Biochemist: The target is an XRE family transcriptional regulator: MPKLLRKGAGQPLRDAMSARGLSGPRLAEQTRRVDPAGRGVSPATIGRLTGTGKTARDACEMATAWWIAEALDEPLQSLFRMPTHSTATVER

The starting antibody Fv, numbered sequentially along each chain, is: VH: QVQLVQSGAEVKKPGASVKVSCKASGYDFTSSFMHWVRQAPGQGLEWMGKIAPKSGYTKYAPRLQDRVTMTRDTSTSTVYMELSSLRSEDTAVYYCARGYFFLKPKIYWGQGTTVTVSS VL: DVVMTQSPLSLPVTLGQPASISCKSSQSFMNEDNDVYVNWFQQRPGQSPRRLIYENSKLDSGVPDRFSGSGSGTDFTLKISRVEAEDVGVYYCMQYFERTYTFGQGTRLEIK

Co-folded model of the target and the binder:
Amino acid sequence: MPKLLRKGAGQPLRDAMSARGLSGPRLAEQTRRVDPAGRGVSPATIGRLTGTGKTARDACEMATAWWIAEALDEPLQSLFRMPTHSTATVER
Amino acid sequence: QVQLVQSGAEVKKPGASVKVSCKASGYDFTSSFMHWVRQAPGQGLEWMGKIAPKSGYTKYAPRLQDRVTMTRDTSTSTVYMELSSLRSEDTAVYYCARGYFFLKPKIYWGQGTTVTVSS
Amino acid sequence: DVVMTQSPLSLPVTLGQPASISCKSSQSFMNEDNDVYVNWFQQRPGQSPRRLIYENSKLDSGVPDRFSGSGSGTDFTLKISRVEAEDVGVYYCMQYFERTYTFGQGTRLEIK
């Protein structure tokens, strides 16, 4: 599965949440609203993406990034980037 | 099998409104976005907006957000797109599309509804 | 307001030869990590659109591997390694930026 990387070790994501007064659990609730399947993103996943310690994670699935950006009403590109090796050079 | 059936062609005058329906079958109506995309004669595609049928969450293209409204009726598995203050440049084929444009699951399209705006 | 500019707008190609379609985003390159996510669609005559490529370069299921997508920043390319008769139609790039979807104006591919 292709993955995206959080920008700035999660600082843009944390800033976007702070600007809206959203906690991790509240953001998780909003992702369930914007995900038509109603699954959204779990509070645990959001915690890993907003963290700064050993439990923090830089990578997430494309859909996870999508629902977070949609719920925050932020451009996806302001919060996440593609890995540097993801530009399409097909070796055959 | 997934099927999206749209309402019939419309002829409208400038300043009027039009409401196009898209009835879904063959899948869980609430599990996916419904998008609306239009195509003026001889022109390219223009995204108008989307609705998540379960929550009613909508997002509209900025150029249209003052004139477009999308709603749904979950009891009939139907999405509606209403465009107000019609102008001649709104003459187009209007498509509903079920799915996610930037994610893996397949996208299904309705047959299109022709809306003609003429004085 | 992002504009996606395709070139060429009309692309006559000899059967069996390669074809290349360019798509450029008006979102200017402001820094090197400002990526654009691009899809490619095909609309055959009289048909609804069909997605070919998602996430810049990934083939949708059922799409022949003679199609490929590439690019980064604001410049993207759809290539067909060997054009076949069934490839006739209009090709659209689409990006998602600032919470909206924007299509290019389309490239009409025809067999010479």

Structural biologist: Every structure here, and every gain, loss or tie in binding, is computed rather than measured.

Biochemist: I'll mark antibody residues H: or L: and leave target residues unprefixed. In CDR-L3, L:Tyr96 rests on Trp66 and makes a backbone hydrogen bond to Gln77. How does L:Tyr96Asn fare?

Structural biologist: About equally in the predictions, so the start remains our baseline. Asparagine keeps the Trp66 contact but loses the hydrogen bond. A new salt bridge from L:Arg99 to Glu70 may compensate.

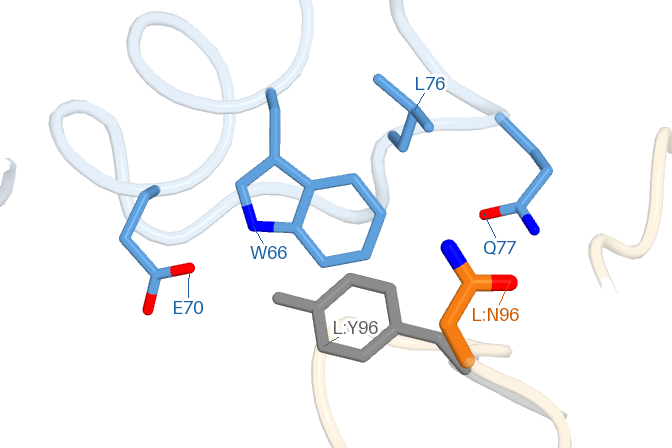
L:Tyr96Asn near Trp66, Glu70 and Gln77, with the old side chain gray, the new one orange and target residues blue. The close-ups each come from a single predicted structure, whose polar contacts are dashed; the text counts only contacts that most of the models share.

Biochemist: Nearby, L:Glu98 lies against Pro75. Would L:Glu98Pro be an upgrade?

Structural biologist: Yes, a predicted upgrade, and it becomes the baseline. Proline still touches Pro75, while L:Phe97 gains Leu76, L:Arg99 gains Glu70 and H:Phe102 gains Trp67. Its ring restricts the backbone, which may steady the loop in a useful shape.

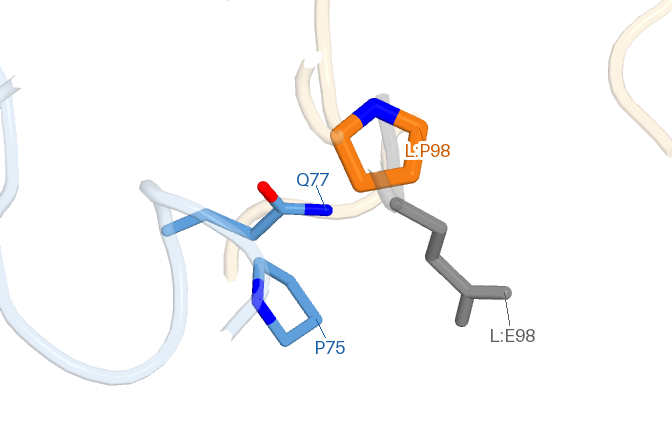
L:Glu98Pro beside Pro75 and Gln77.

Biochemist: L:Glu55, in CDR-L2, has no steady target contact in this baseline. Can I order L:Glu55Phe without losing binding?

Structural biologist: Yes, binding is expected to improve, so this mutation carries forward. The ring meets Pro2, Met62 and Met82, a nonpolar patch that probably suits it better than a carboxylate. L:Asp35 also gains a hydrogen bond to the Met82 backbone, although the three contacts that arrived with proline disappear.

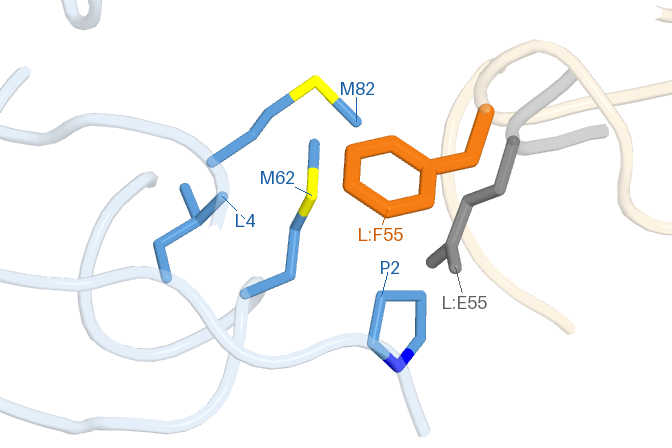
L:Glu55Phe among Pro2, Leu4, Met62 and Met82.

Biochemist: In CDR-H2, H:Tyr57 contacts Arg33, Val34 and Glu70, and hydrogen-bonds to that glutamate. Would you anticipate weaker binding from H:Tyr57Ala?

Structural biologist: Yes, much weaker binding is predicted. Alanine holds no lasting contact, presumably because a methyl group cannot span the space the ring fills.

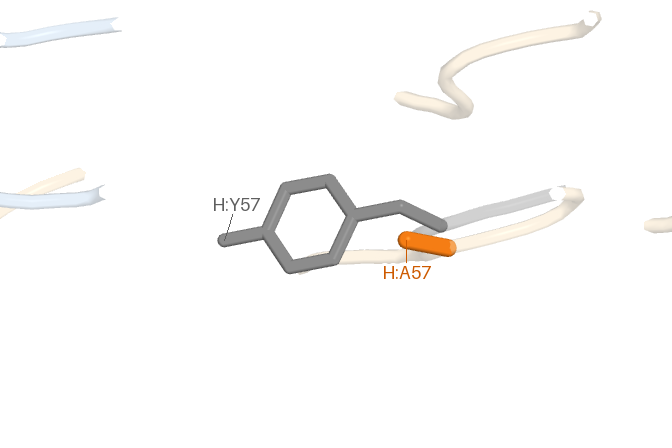
H:Tyr57Ala, with the old binder overlaid on the new pose and no target residue close enough to draw.

Biochemist: H:Phe33, in CDR-H1, sits against Pro36 and Trp67. Which way does H:Phe33Ile push binding?

Structural biologist: Sharply downward in the model. Isoleucine keeps Pro36 but loses Trp67, suggesting that a short, branched side chain cannot bridge both as the flat ring does.

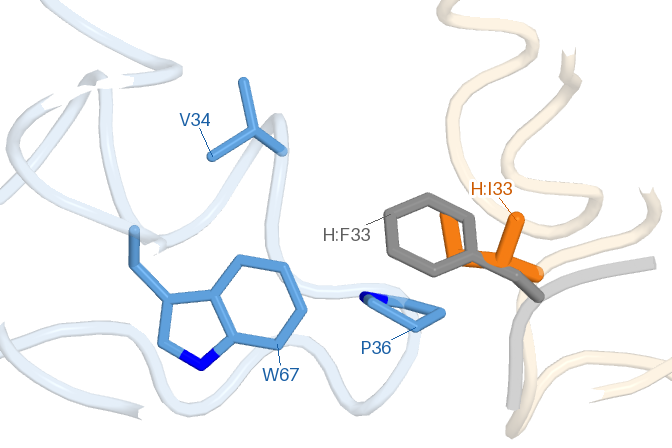
H:Phe33Ile with Val34, Pro36 and Trp67.

Biochemist: H:Tyr100 touches the same pair from CDR-H3. How does H:Tyr100Ser compare with the baseline?

Structural biologist: It is predicted to fare worse. Serine loses both contacts, probably for lack of reach, and a new contact between L:Tyr54 and Met1 apparently cannot make up for them.

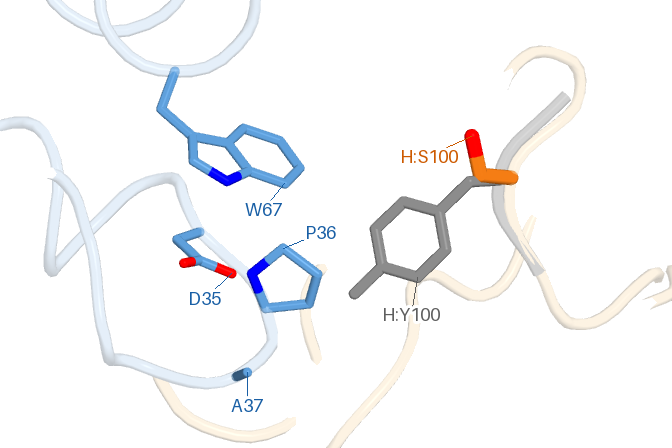
H:Tyr100Ser with Asp35, Pro36, Ala37 and Trp67.

Biochemist: L:Phe97, in CDR-L3, leans on Gln77. Suppose someone swaps in L:Phe97Leu. Is that an upgrade?

Structural biologist: No, a computed downgrade. Leucine still meets Gln77, but L:Asp35 trades Met82 for Gln77 and a salt bridge with Lys7, and H:Tyr57 loses Arg33. The broader ring may support the surrounding arrangement, though these mixed changes give no clear cause.

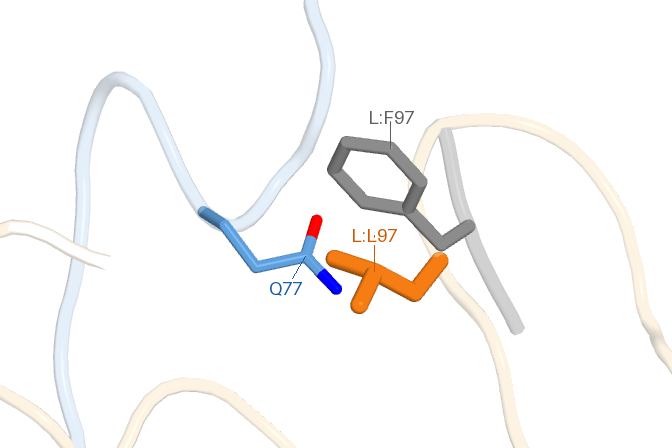
L:Phe97Leu beside Gln77.

Biochemist: Back to H:Tyr100, on Pro36 and Trp67. Can I order H:Tyr100Leu without worrying about binding?

Structural biologist: No, predicted binding drops. Leucine retains Trp67 but misses Pro36. Taken with serine, this suggests that the position needs enough surface to cover both.

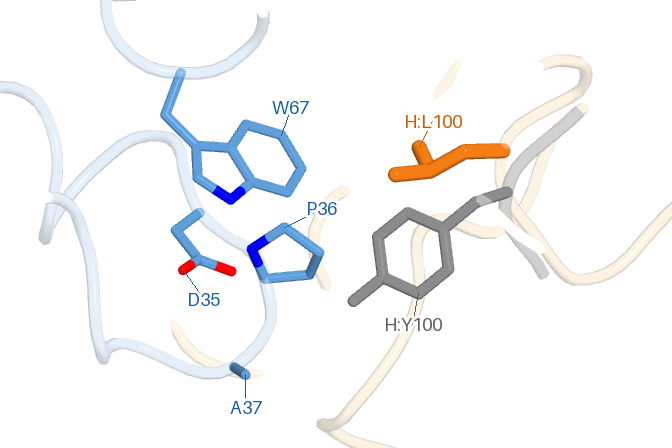
H:Tyr100Leu with Asp35, Pro36, Ala37 and Trp67.

Biochemist: H:Ser32, in CDR-H1, only grazes Pro36. Should I expect H:Ser32Met to bind less well?

Structural biologist: No, comparable binding is expected, and the baseline stands. Methionine also just skims Pro36. Elsewhere, H:Lys54 gains a hydrogen bond to the Ala37 backbone while H:Lys59 loses its salt bridge with Asp73, changes that may offset each other.

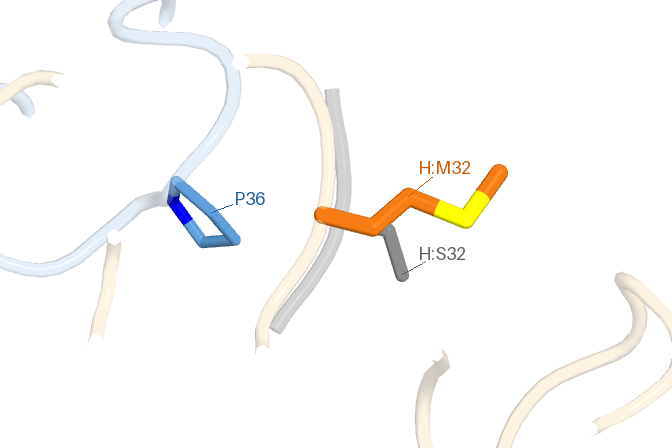
H:Ser32Met near Pro36.

Biochemist: In the same loop, H:Thr30 hardly reaches Pro36 and Ala37. In which direction does H:Thr30Arg move binding?

Structural biologist: Predicted binding stays put, so threonine remains. Arginine is just as peripheral, which probably leaves its charge with little to do.

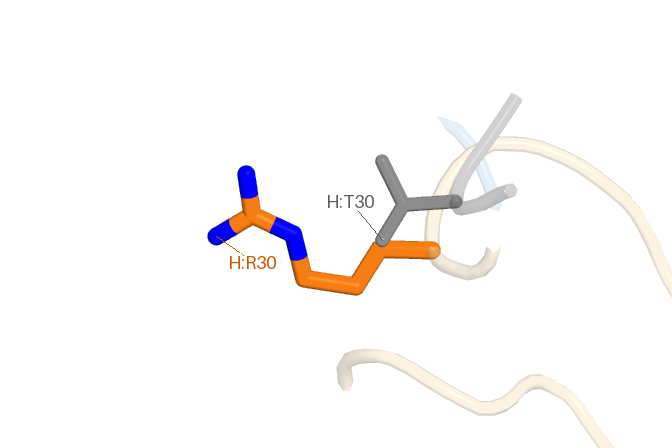
H:Thr30Arg, with no target residue near enough to draw.

Biochemist: Returning to H:Tyr57 and its contacts with Arg33, Val34 and Glu70, how does the H:Tyr57Gln mutant fare?

Structural biologist: Far worse, by prediction. Glutamine merely brushes Val34, while H:Ala52 loses Pro36 and H:Ser55 loses Arg33. Being able to hydrogen-bond seems insufficient, and the ring may also help seat the neighbouring residues.

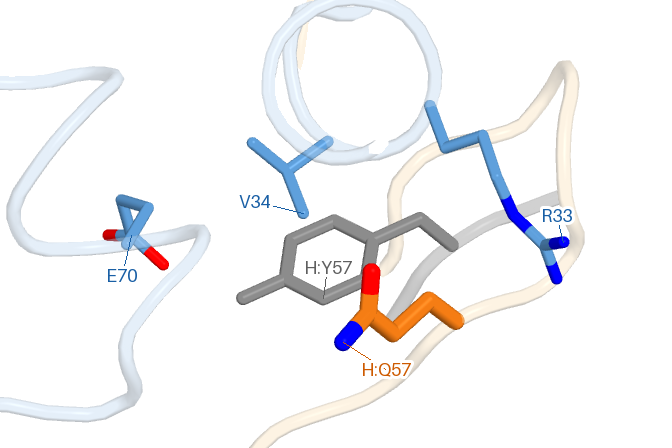
H:Tyr57Gln with Arg33, Val34 and Glu70.

Biochemist: Would H:Tyr57Leu, facing those same three residues, be an upgrade on the baseline?

Structural biologist: No, it is modelled as a downgrade. Leucine only grazes Arg33 and Val34, and the same neighbouring contacts vanish. Its nonpolar bulk may explain why the drop is milder than with alanine or glutamine, but it has no hydroxyl for Glu70.

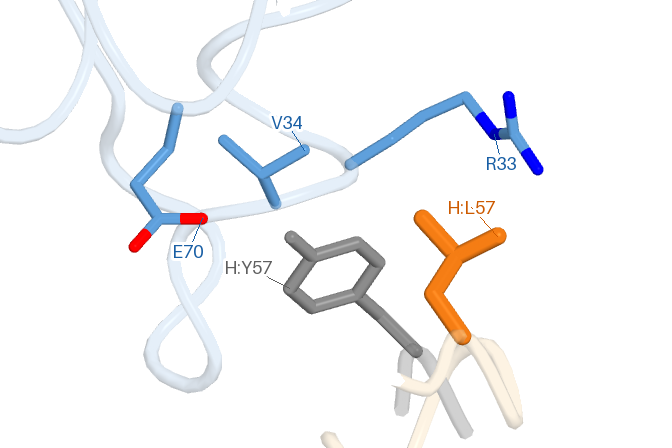
H:Tyr57Leu with Arg33, Val34 and Glu70.

Biochemist: L:Asp35, in CDR-L1, touches Met82 and hydrogen-bonds to its backbone. Can I order L:Asp35Phe without sacrificing binding?

Structural biologist: Yes, predicted binding improves, making this the baseline. Phenylalanine lies against Leu76, Gln77 and Met82 and makes a backbone hydrogen bond to Gln77, while L:Tyr96 loses its own. H:Leu103 also shifts from Met62 to Trp66 and Trp67. Burying more nonpolar surface plausibly outweighs the lost bonds.

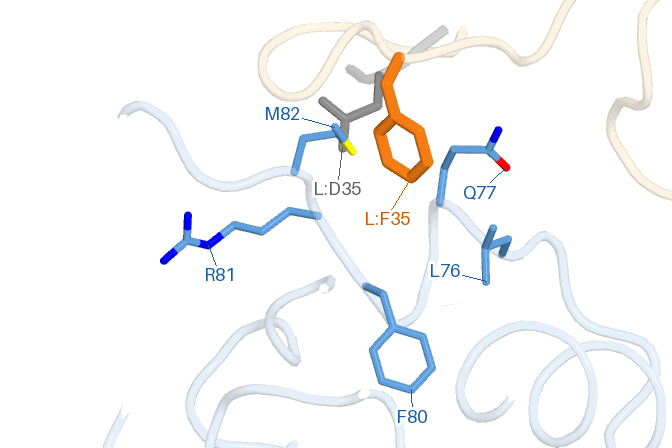
L:Asp35Phe among Leu76, Gln77, Phe80, Arg81 and Met82.

Biochemist: H:Ala52, in CDR-H2, rests against Pro36. Would you anticipate weaker binding with H:Ala52Leu?

Structural biologist: Yes, the predicted loss is large. Leucine adds Val34, but H:Tyr57 loses Arg33 and H:Leu103 loses Trp66. Extra bulk in a snug spot may displace other parts of the interface.

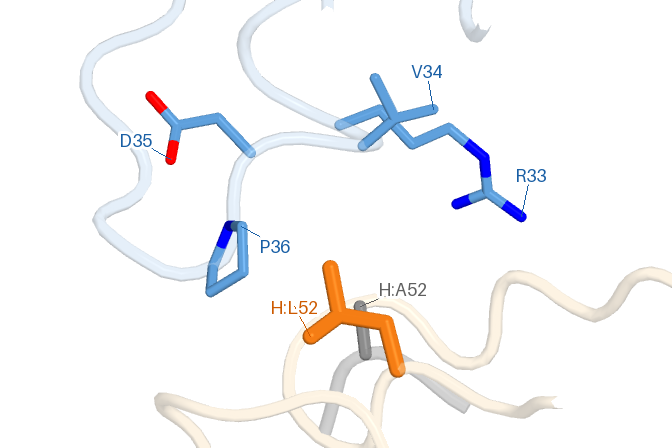
H:Ala52Leu beside Arg33, Val34, Asp35 and Pro36.

Biochemist: H:Tyr57 touches both positive Arg33 and negative Glu70, besides Val34. Where does H:Tyr57Glu push binding?

Structural biologist: Steeply downward in the predictions. Glutamate forms a salt bridge with Arg33 but gives up Val34 and Glu70. One ion pair apparently cannot replace the ring, and Glu70 may repel the new charge.

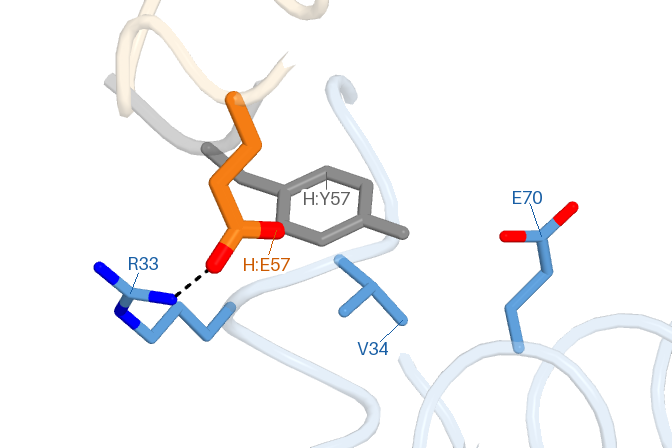
H:Tyr57Glu with Arg33, Val34 and Glu70.

Biochemist: H:Ser31, in CDR-H1, makes only glancing contact with Pro36 and Ala37. How does H:Ser31Trp fare?

Structural biologist: Much worse, according to the model. Tryptophan settles against Ala37, but H:Leu103 loses Ala63, Trp66 and Trp67. Accommodating the large ring may pull CDR-H3 off that helix.

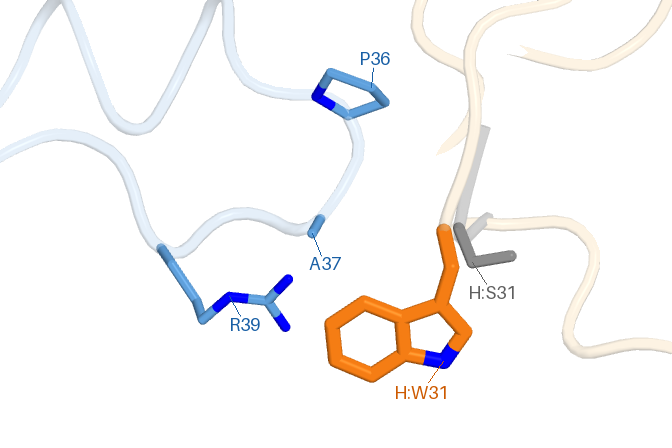
H:Ser31Trp near Pro36, Ala37 and Arg39.

Biochemist: Suppose H:Tyr57Arg puts a positive charge where tyrosine meets Arg33, Val34 and Glu70. Is that an upgrade?

Structural biologist: No, a large predicted downgrade. Arginine keeps only Val34 and forms no salt bridge with Glu70, while H:Ser55 stops packing against Arg33. Neither charge seems able to substitute for tyrosine's shape and hydroxyl.

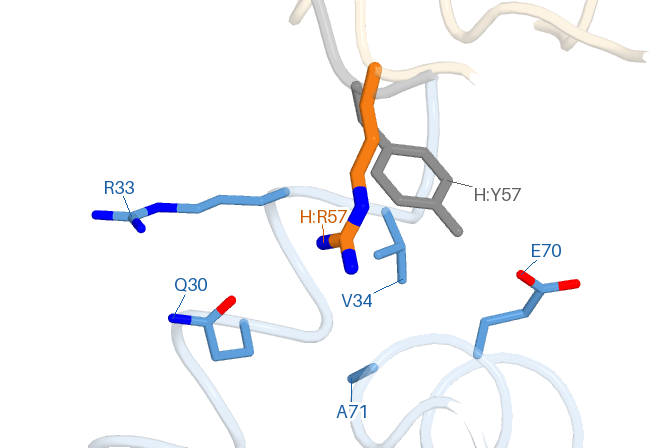
H:Tyr57Arg with Gln30, Arg33, Val34, Glu70 and Ala71.

Biochemist: H:Phe33 still spans Pro36 and Trp67. Can I order H:Phe33Trp without risking binding?

Structural biologist: No, binding is expected to fall sharply. Tryptophan keeps both contacts and adds Val34, while L:Phe35 loses its hydrogen bond to Gln77. Crowding is possible, but the contacts alone don't explain so large a drop.

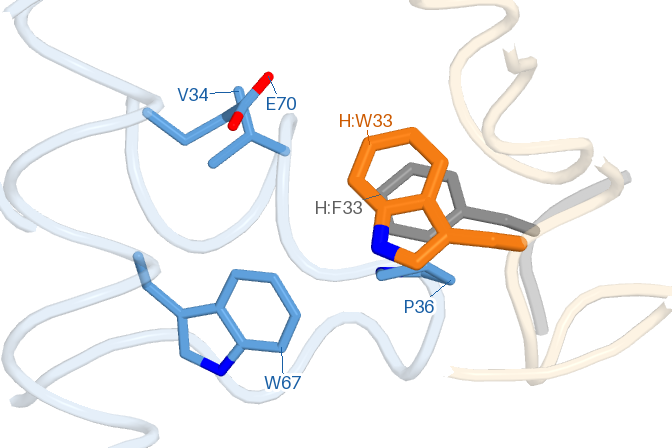
H:Phe33Trp with Val34, Pro36, Trp67 and Glu70.

Biochemist: Which design comes out best overall?

Structural biologist: The one combining L:Glu98Pro, L:Glu55Phe and L:Asp35Phe. It is predicted to bind far better than the start, with a confidently modelled interface.

Its sequence is: VH: QVQLVQSGAEVKKPGASVKVSCKASGYDFTSSFMHWVRQAPGQGLEWMGKIAPKSGYTKYAPRLQDRVTMTRDTSTSTVYMELSSLRSEDTAVYYCARGYFFLKPKIYWGQGTTVTVSS VL: DVVMTQSPLSLPVTLGQPASISCKSSQSFMNEDNFVYVNWFQQRPGQSPRRLIYFNSKLDSGVPDRFSGSGSGTDFTLKISRVEAEDVGVYYCMQYFPRTYTFGQGTRLEIK

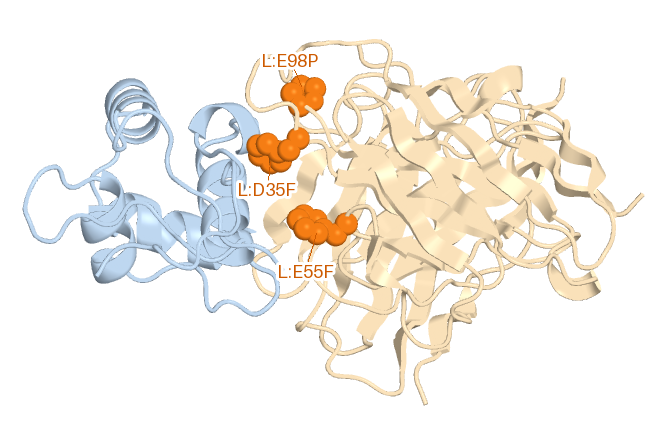
The final complex, with the target pale blue, the binder pale orange and side chains that differ from the start as orange spheres.

Biochemist: So what does this target want from a binder?

Structural biologist: The predictions favor closely fitted aromatic rings on the heavy chain: H:Tyr57 across Arg33, Val34 and Glu70, with H:Phe33 and H:Tyr100 on Pro36 and Trp67. Salt bridges to Glu70 and Asp73 accompany them, though no mutant isolates their contribution.

On the light chain, they favor phenylalanine over an acidic side chain at L:35, by Leu76 and Met82, and at L:55, by Pro2 and Met62. They also favor L:Phe97 on Gln77 and L:Pro98 on Pro75. Positions H:30, H:32 and L:96 each tolerate the one replacement tried, without predicted benefit.

They argue against replacing H:Tyr57, shrinking H:Tyr100, making H:Phe33 either smaller or larger, and adding much bulk at H:31 or H:52. An extra local contact can cost more than it brings if the rest of the interface has to shift.